Researcher: The target is rubredoxin, with this sequence: MPDLLSLPEAAAGESQQKQSGTNHGRYQCDICNYVYDPKVGDPDSGIAPGTPWEAVPDDWVCPVCGAGKAEFSPVT

The starting minibinder is: SIEELLRILEILLNILQILQEIVETLFSSEEAKELAKKMKKGKKINRKHIKEAKKEKNSKIKIRRMKKQITRMTKLIKVYIDQIIELANQ

The predicted pose of the binder on its target:
């Protein structure tokens, strides 16, 4: 007697979790090839593991060459 | 002292220049030309950071920035040396 209220897709009323933005991945410095990996962060500069690129402060610089975030490109 | 840190920073700039000249003189591949361009940019970026650190009025902050600059340039020199070795092993 499945005449109830349960539409199977009630779970289907899911606002599906949207995919993260395009910037959750790794970014590479164009000057020295250092790779920012969110899983690792940059703890010596106060950037904890788990920090997505978008959350890295705009005054952060590459720990190897000193280039700003504008010199980084996403790794695909 | 601040003066000693500045002398060290100047030495590190000279080392970056020497590494750039090694690549430009001894290698002719497209990969080497791209490396030399990156080295020139890396040197320019770090010269700007040194100039900015020199403007800092607070001596304690100035010393901290110069020490951090030395650490960063040392890492960069090691990276460039490794890349030169890779060119030489081609």

Modeller: The structures and effects discussed here come from computational prediction rather than measurement, and real binding may differ.

Researcher: The binder's R72, on helix 3, rests against the target loop from P63 to G66, while its Y80 grazes target I31. If it carried R72K and Y80E, would binding get stronger?

Modeller: No, it is predicted to weaken greatly, and no reliable bound arrangement emerges. Lysine keeps the charge but lacks arginine's broad, flat tip, and glutamate replaces an aromatic ring with a negative charge. Either could be responsible.

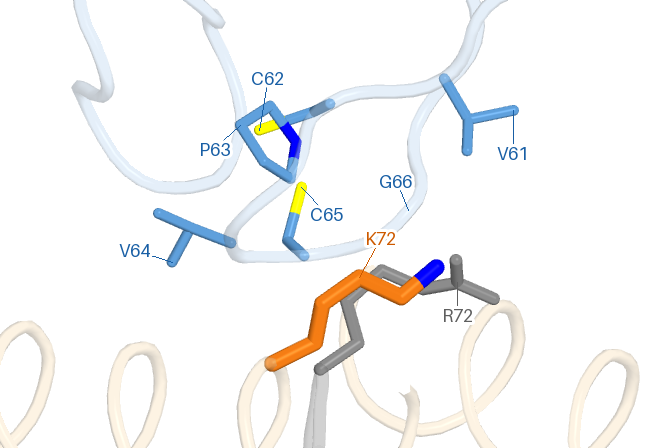
R72K beside target residues V61 to G66, with the old side chain gray, the new one orange and the target blue. Dashes in these pictures mark polar contacts in a single prediction; the discussion ignores those that don't recur across predictions.

Researcher: What is the net effect of changing those same two residues with R72Q and Y80D?

Modeller: A predicted loss, though a less severe one. Binder Q72 hydrogen-bonds to the backbone of target C62 and touches P63, while D80 makes no lasting contact. Glutamine covers less of the loop than arginine, which may contribute. We stay with the starting sequence.

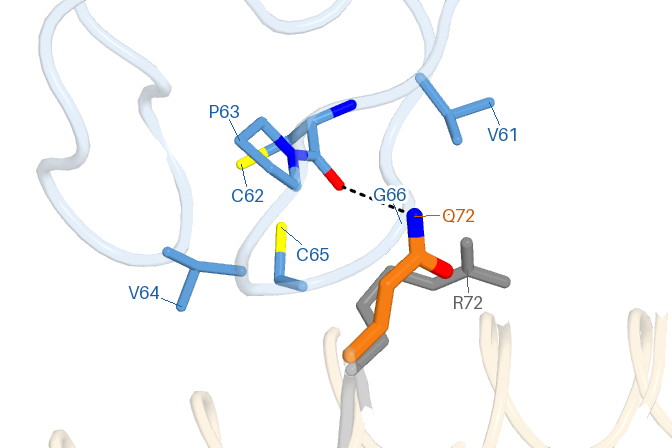
R72Q next to target residues V61 to G66.

Researcher: On binder helix 2, K38 lies against target I31 and H49 hydrogen-bonds to the G66 backbone. On helix 3, L76 sits on target V64 and C65, beside R72. What's the outcome of K38S, H49Q, R72L and L76F?

Modeller: A large predicted reduction, with no dependable placement on the target. Serine is much shorter than lysine, leucine's side chain cannot hydrogen-bond, and phenylalanine adds bulk. With four contacts altered together, none can be singled out.

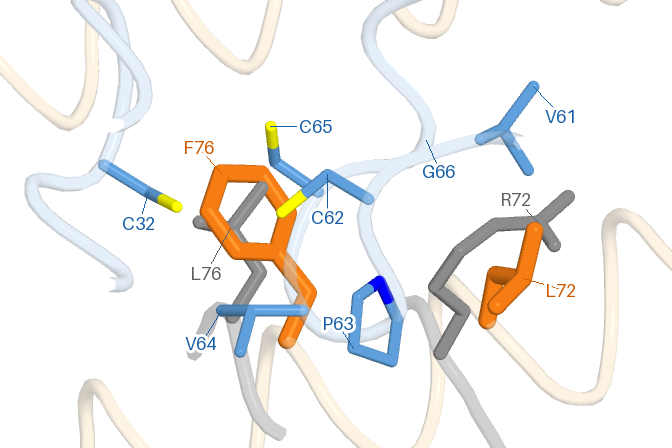
R72L and L76F with target C32 and V61 to G66.

Researcher: Binder G42, in helix 2, only brushes target I31, and S59, in helix 3, has no steady contact. Where does a design with G42A and S59P stand relative to the parent sequence?

Modeller: Ahead, in the prediction, so it becomes the parent sequence. A42 still just brushes I31 and P59 makes no contact, but binder K41 gains a salt bridge to target E71. Alanine favors a helix more than glycine does, and proline can suit a helix's start, so either might steady the fold.

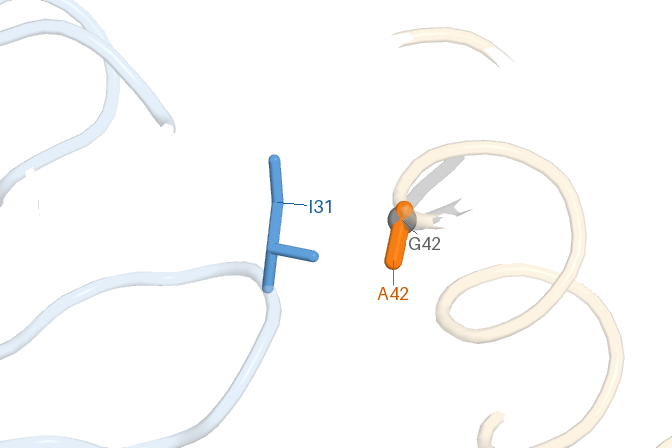
G42A near target I31.

Researcher: Binder N46, on helix 2, hydrogen-bonds to the backbone of target C65. Would N46Y strengthen binding, together with R72N at the P63 to G66 contact?

Modeller: No, predicted binding falls sharply and the docking becomes uncertain. Tyrosine probably cannot reproduce the short amide's hydrogen bond, and asparagine at 72 has far less reach than arginine.

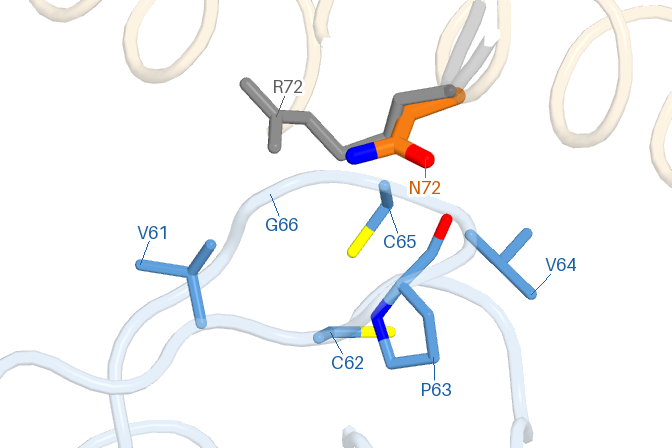
R72N alongside target residues V61 to G66.

Researcher: What is the net effect of E21D and L26H in helix 1, K51R in helix 2 and I61R in helix 3? None of these binder residues has a steady hold on the target.

Modeller: No net effect is predicted. The replacements stay out of contact too, which likely explains the tolerance. The parent sequence is unchanged.

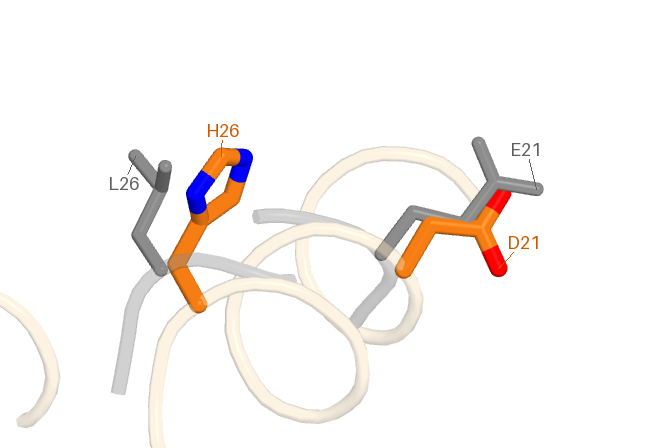
E21D and L26H, with no target residue close enough to draw.

Researcher: Binder K75, on helix 3, leans on target V64. What's the outcome of K75R, paired with the non-contacting L26H?

Modeller: No meaningful predicted shift, so neither is kept. R75 retains the V64 contact and adds a hydrogen bond to the target's P63 backbone, while H26 stays clear. An exposed hydrogen bond may gain little, since it replaces bonds to water.

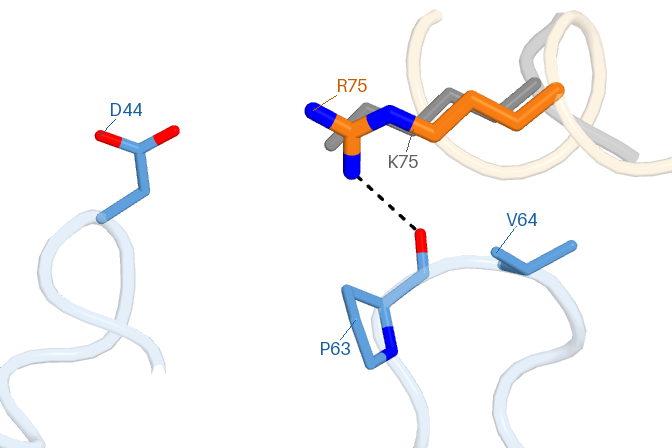
K75R with target D44, P63 and V64.

Researcher: Binder I45, on helix 2, covers target G66 and A67, and K38 touches I31. Where does a design with K38R and I45V stand?

Modeller: Far behind the parent sequence, as modelled. R38 keeps I31 and hydrogen-bonds to its backbone, but V45 reaches only G66, and binder K41 loses its salt bridge to target E71. Valine is one carbon smaller and may leave a gap, though the arginine could also be shifting the helix.

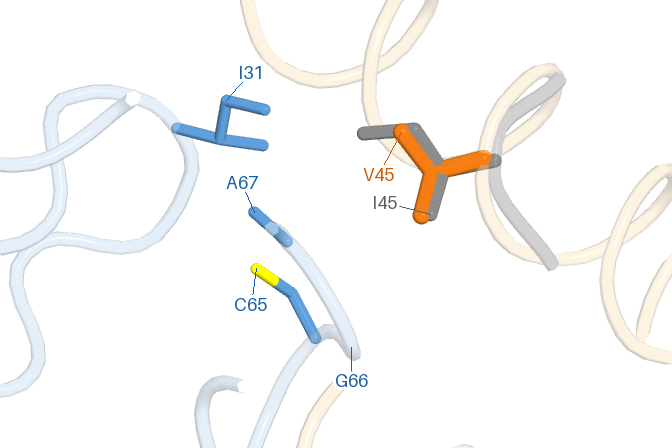
I45V beside target I31, C65, G66 and A67.

Researcher: Would binding get stronger if K75R, at the V64 contact, came with L6R, at a helix 1 position that doesn't engage the target?

Modeller: No, it is expected to stay about the same. Binder R75 again touches target V64 and bonds to the P63 backbone, and R6 finds no partner. The extra bond still brings no evident benefit, and the parent sequence stands.

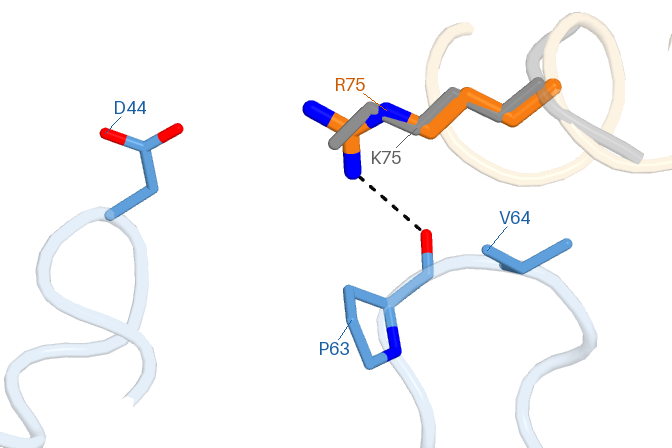
K75R near target D44, P63 and V64.

Researcher: What is the net effect of I2M and Q20I in helix 1, with E31K and K33R in helix 2? All four binder positions lack steady target contacts.

Modeller: A predicted gain, and all four are carried forward. The contacts don't explain it: none of the new residues engages the target, and binder K75 actually loosens its hold on V64. E31K makes the binder more positive, which might suit this acidic target, but its effect isn't isolated.

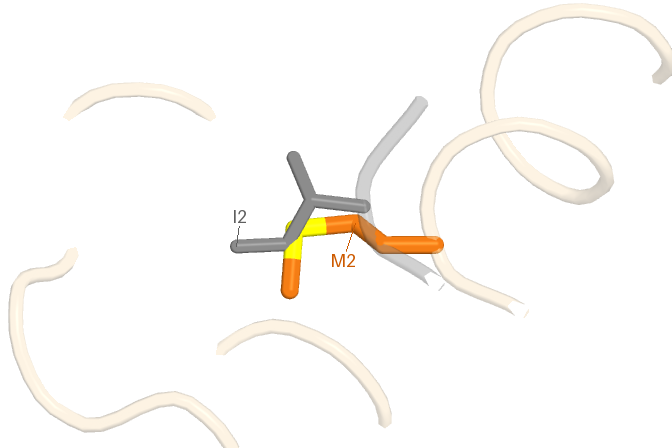
I2M, with no target residue within drawing range.

Researcher: What's the outcome of I45L and R72Y, at the binder residues covering target G66 and A67, and P63 to G66, respectively?

Modeller: A steep reduction in predicted binding, without a trustworthy complex. Leucine matches isoleucine's size but branches differently, and tyrosine is rigid and uncharged where arginine is flexible and positive. Either may fit this loop poorly.

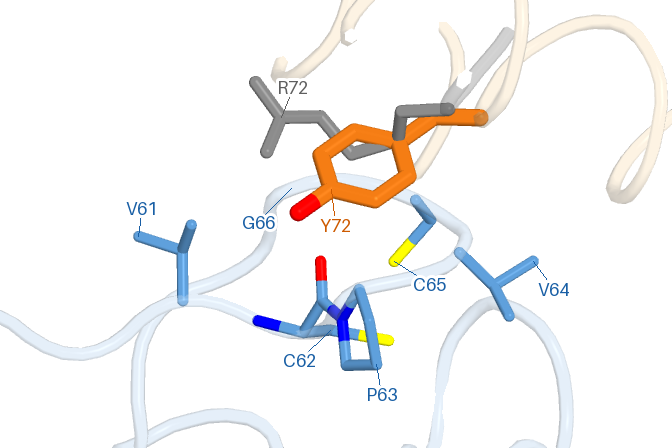
R72Y laid onto the earlier design's pose, with target residues V61 to G66.

Researcher: In binder helix 3, Q69 has no steady contact and K75 now only skims target P63 and V64. Where does a design with Q69N and K75R stand?

Modeller: It is predicted to be ahead and becomes the parent sequence. R75 hydrogen-bonds to the target's P63 backbone, while N69 makes no contact. Further along, binder V79 now meets target V64, and binder Q83 bonds to the C32 backbone. Helix 3 may be seated better, but K75R brought no gain in earlier designs, so the benefit could depend on Q69N or the intervening changes.

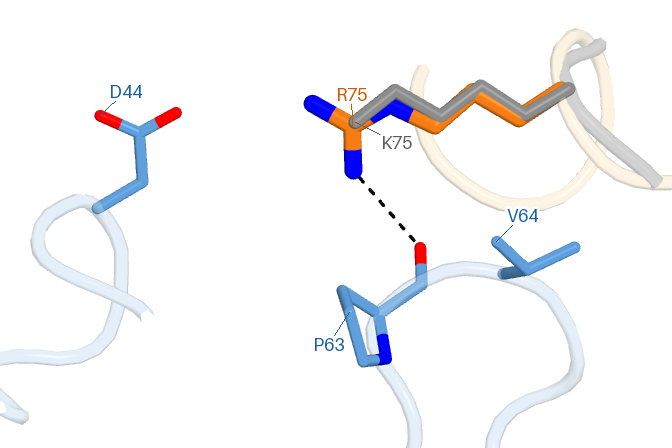
K75R shown against target D44, P63 and V64.

Researcher: Would I61R and T74K, at two helix 3 positions without lasting target contacts, strengthen binding?

Modeller: No, predicted binding stays about level, and they are not adopted. Neither new side chain engages the target, so simply adding positive charge seems insufficient.

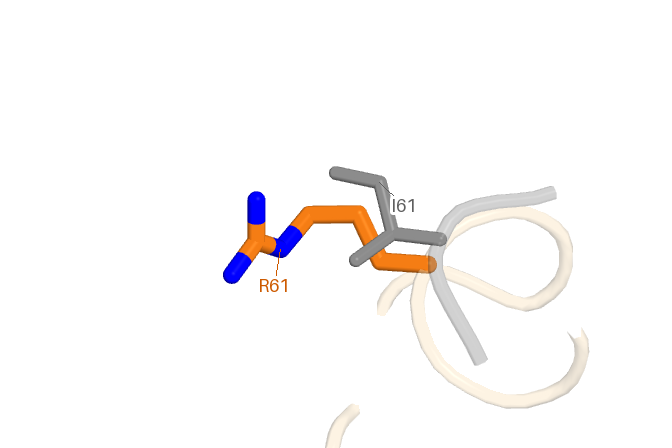
I61R, with no target residue near enough to show.

Researcher: Binder A42 grazes target I31, and L76 sits on V64 and C65. What is the net effect of A42K with L76H?

Modeller: A large predicted loss, with no well-defined binding mode. Lysine may crowd a spot that accommodates glycine or alanine, while histidine puts a polar ring against a largely nonpolar patch.

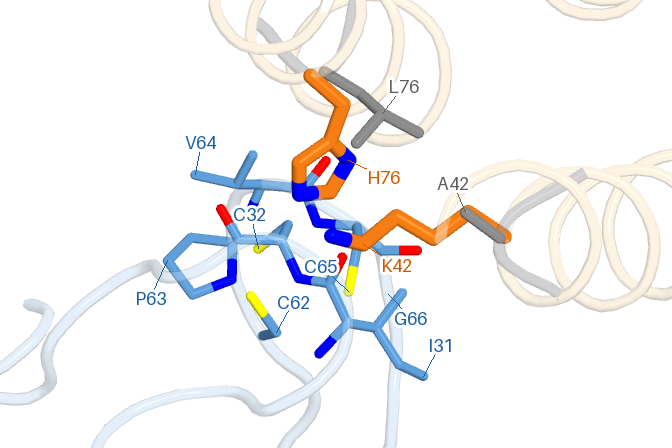
L76H and A42K laid onto the earlier design's pose, with target I31, C32 and C62 to G66.

Researcher: Binder K41 touches target I31 and pairs with E71, while I45 covers G66 and A67. What's the outcome of K41Q and I45E?

Modeller: A major predicted reduction, leaving the binder's placement unclear. Glutamine cannot form the salt bridge, and glutamate would bring a charge into a nonpolar contact. Both are plausible costs.

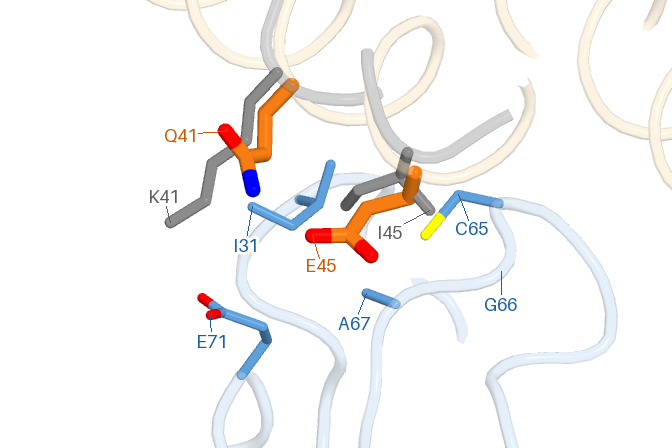
I45E and K41Q with target I31, C65, G66, A67 and E71.

Researcher: Where does a design with K41N, R72K, L76F and Q83I stand? Those binder residues contact target I31 and E71, P63 to G66, V64 and C65, and the C32 backbone, respectively.

Modeller: Far behind in the prediction, with no convincing bound arrangement. The changes remove the charge at 41 and the hydrogen-bonding group at 83, and reshape 72 and 76, so the loss may have several sources.

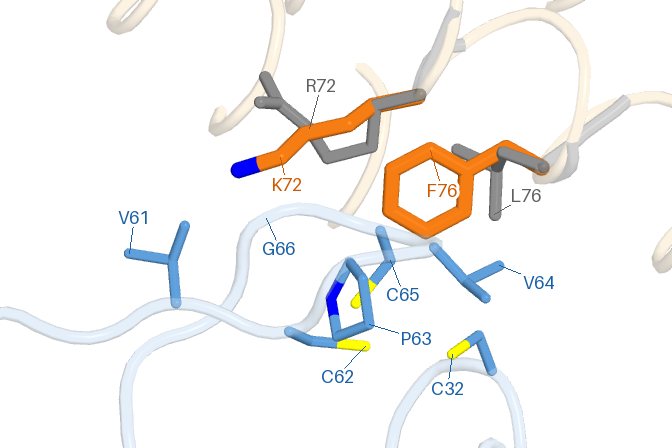
R72K and L76F laid onto the earlier design's pose, with target C32 and V61 to G66.

Researcher: Which design is best overall?

Modeller: The one carrying I2M, Q20I, E31K, K33R, G42A, S59P, Q69N and K75R. It is predicted to bind far better than the start, with a confidently modelled interface. Its sequence is: SMEELLRILEILLNILQILIEIVETLFSSEKARELAKKMKKAKKINRKHIKEAKKEKNPKIKIRRMKKNITRMTRLIKVYIDQIIELANQ

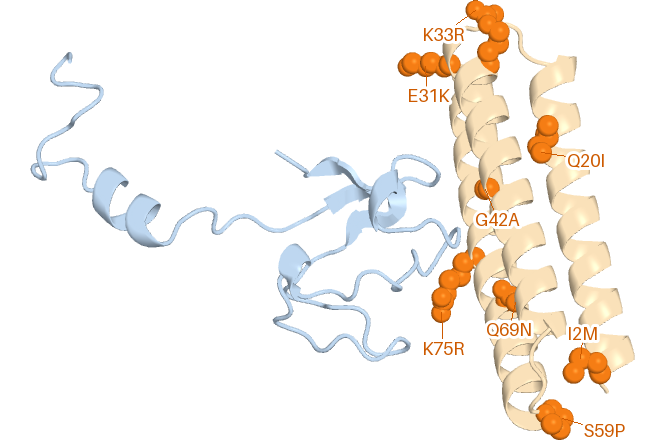
The whole final complex, with the target pale blue, the binder pale orange and side chains that differ from the start as orange spheres.

Researcher: What does this target want from a binder?

Modeller: The predictions favor helices 2 and 3 fitted against the target's C62 to A67 loop and the stretch around I31. Aliphatic binder residues supply the packing: I45 on G66 and A67, L76 on V64 and C65, and V79 on V64. The long R72 spans P63 to G66, while K38 and K41 lie against I31, with K41 also pairing with E71.

Polar groups address the target's exposed backbone: binder K38 bonds to D30, Y80 to I31, Q83 to C32, R75 to P63, N46 to C65 and H49 to G66.

The predictions favor keeping position 42 small and avoiding charged or polar replacements at 45 and 76, or acidic ones at 80. Every design replacing I45, R72 or L76 fares worse, even with similar side chains, though always alongside other changes. The predicted gains come from keeping those central contacts while altering the rim and residues outside the interface.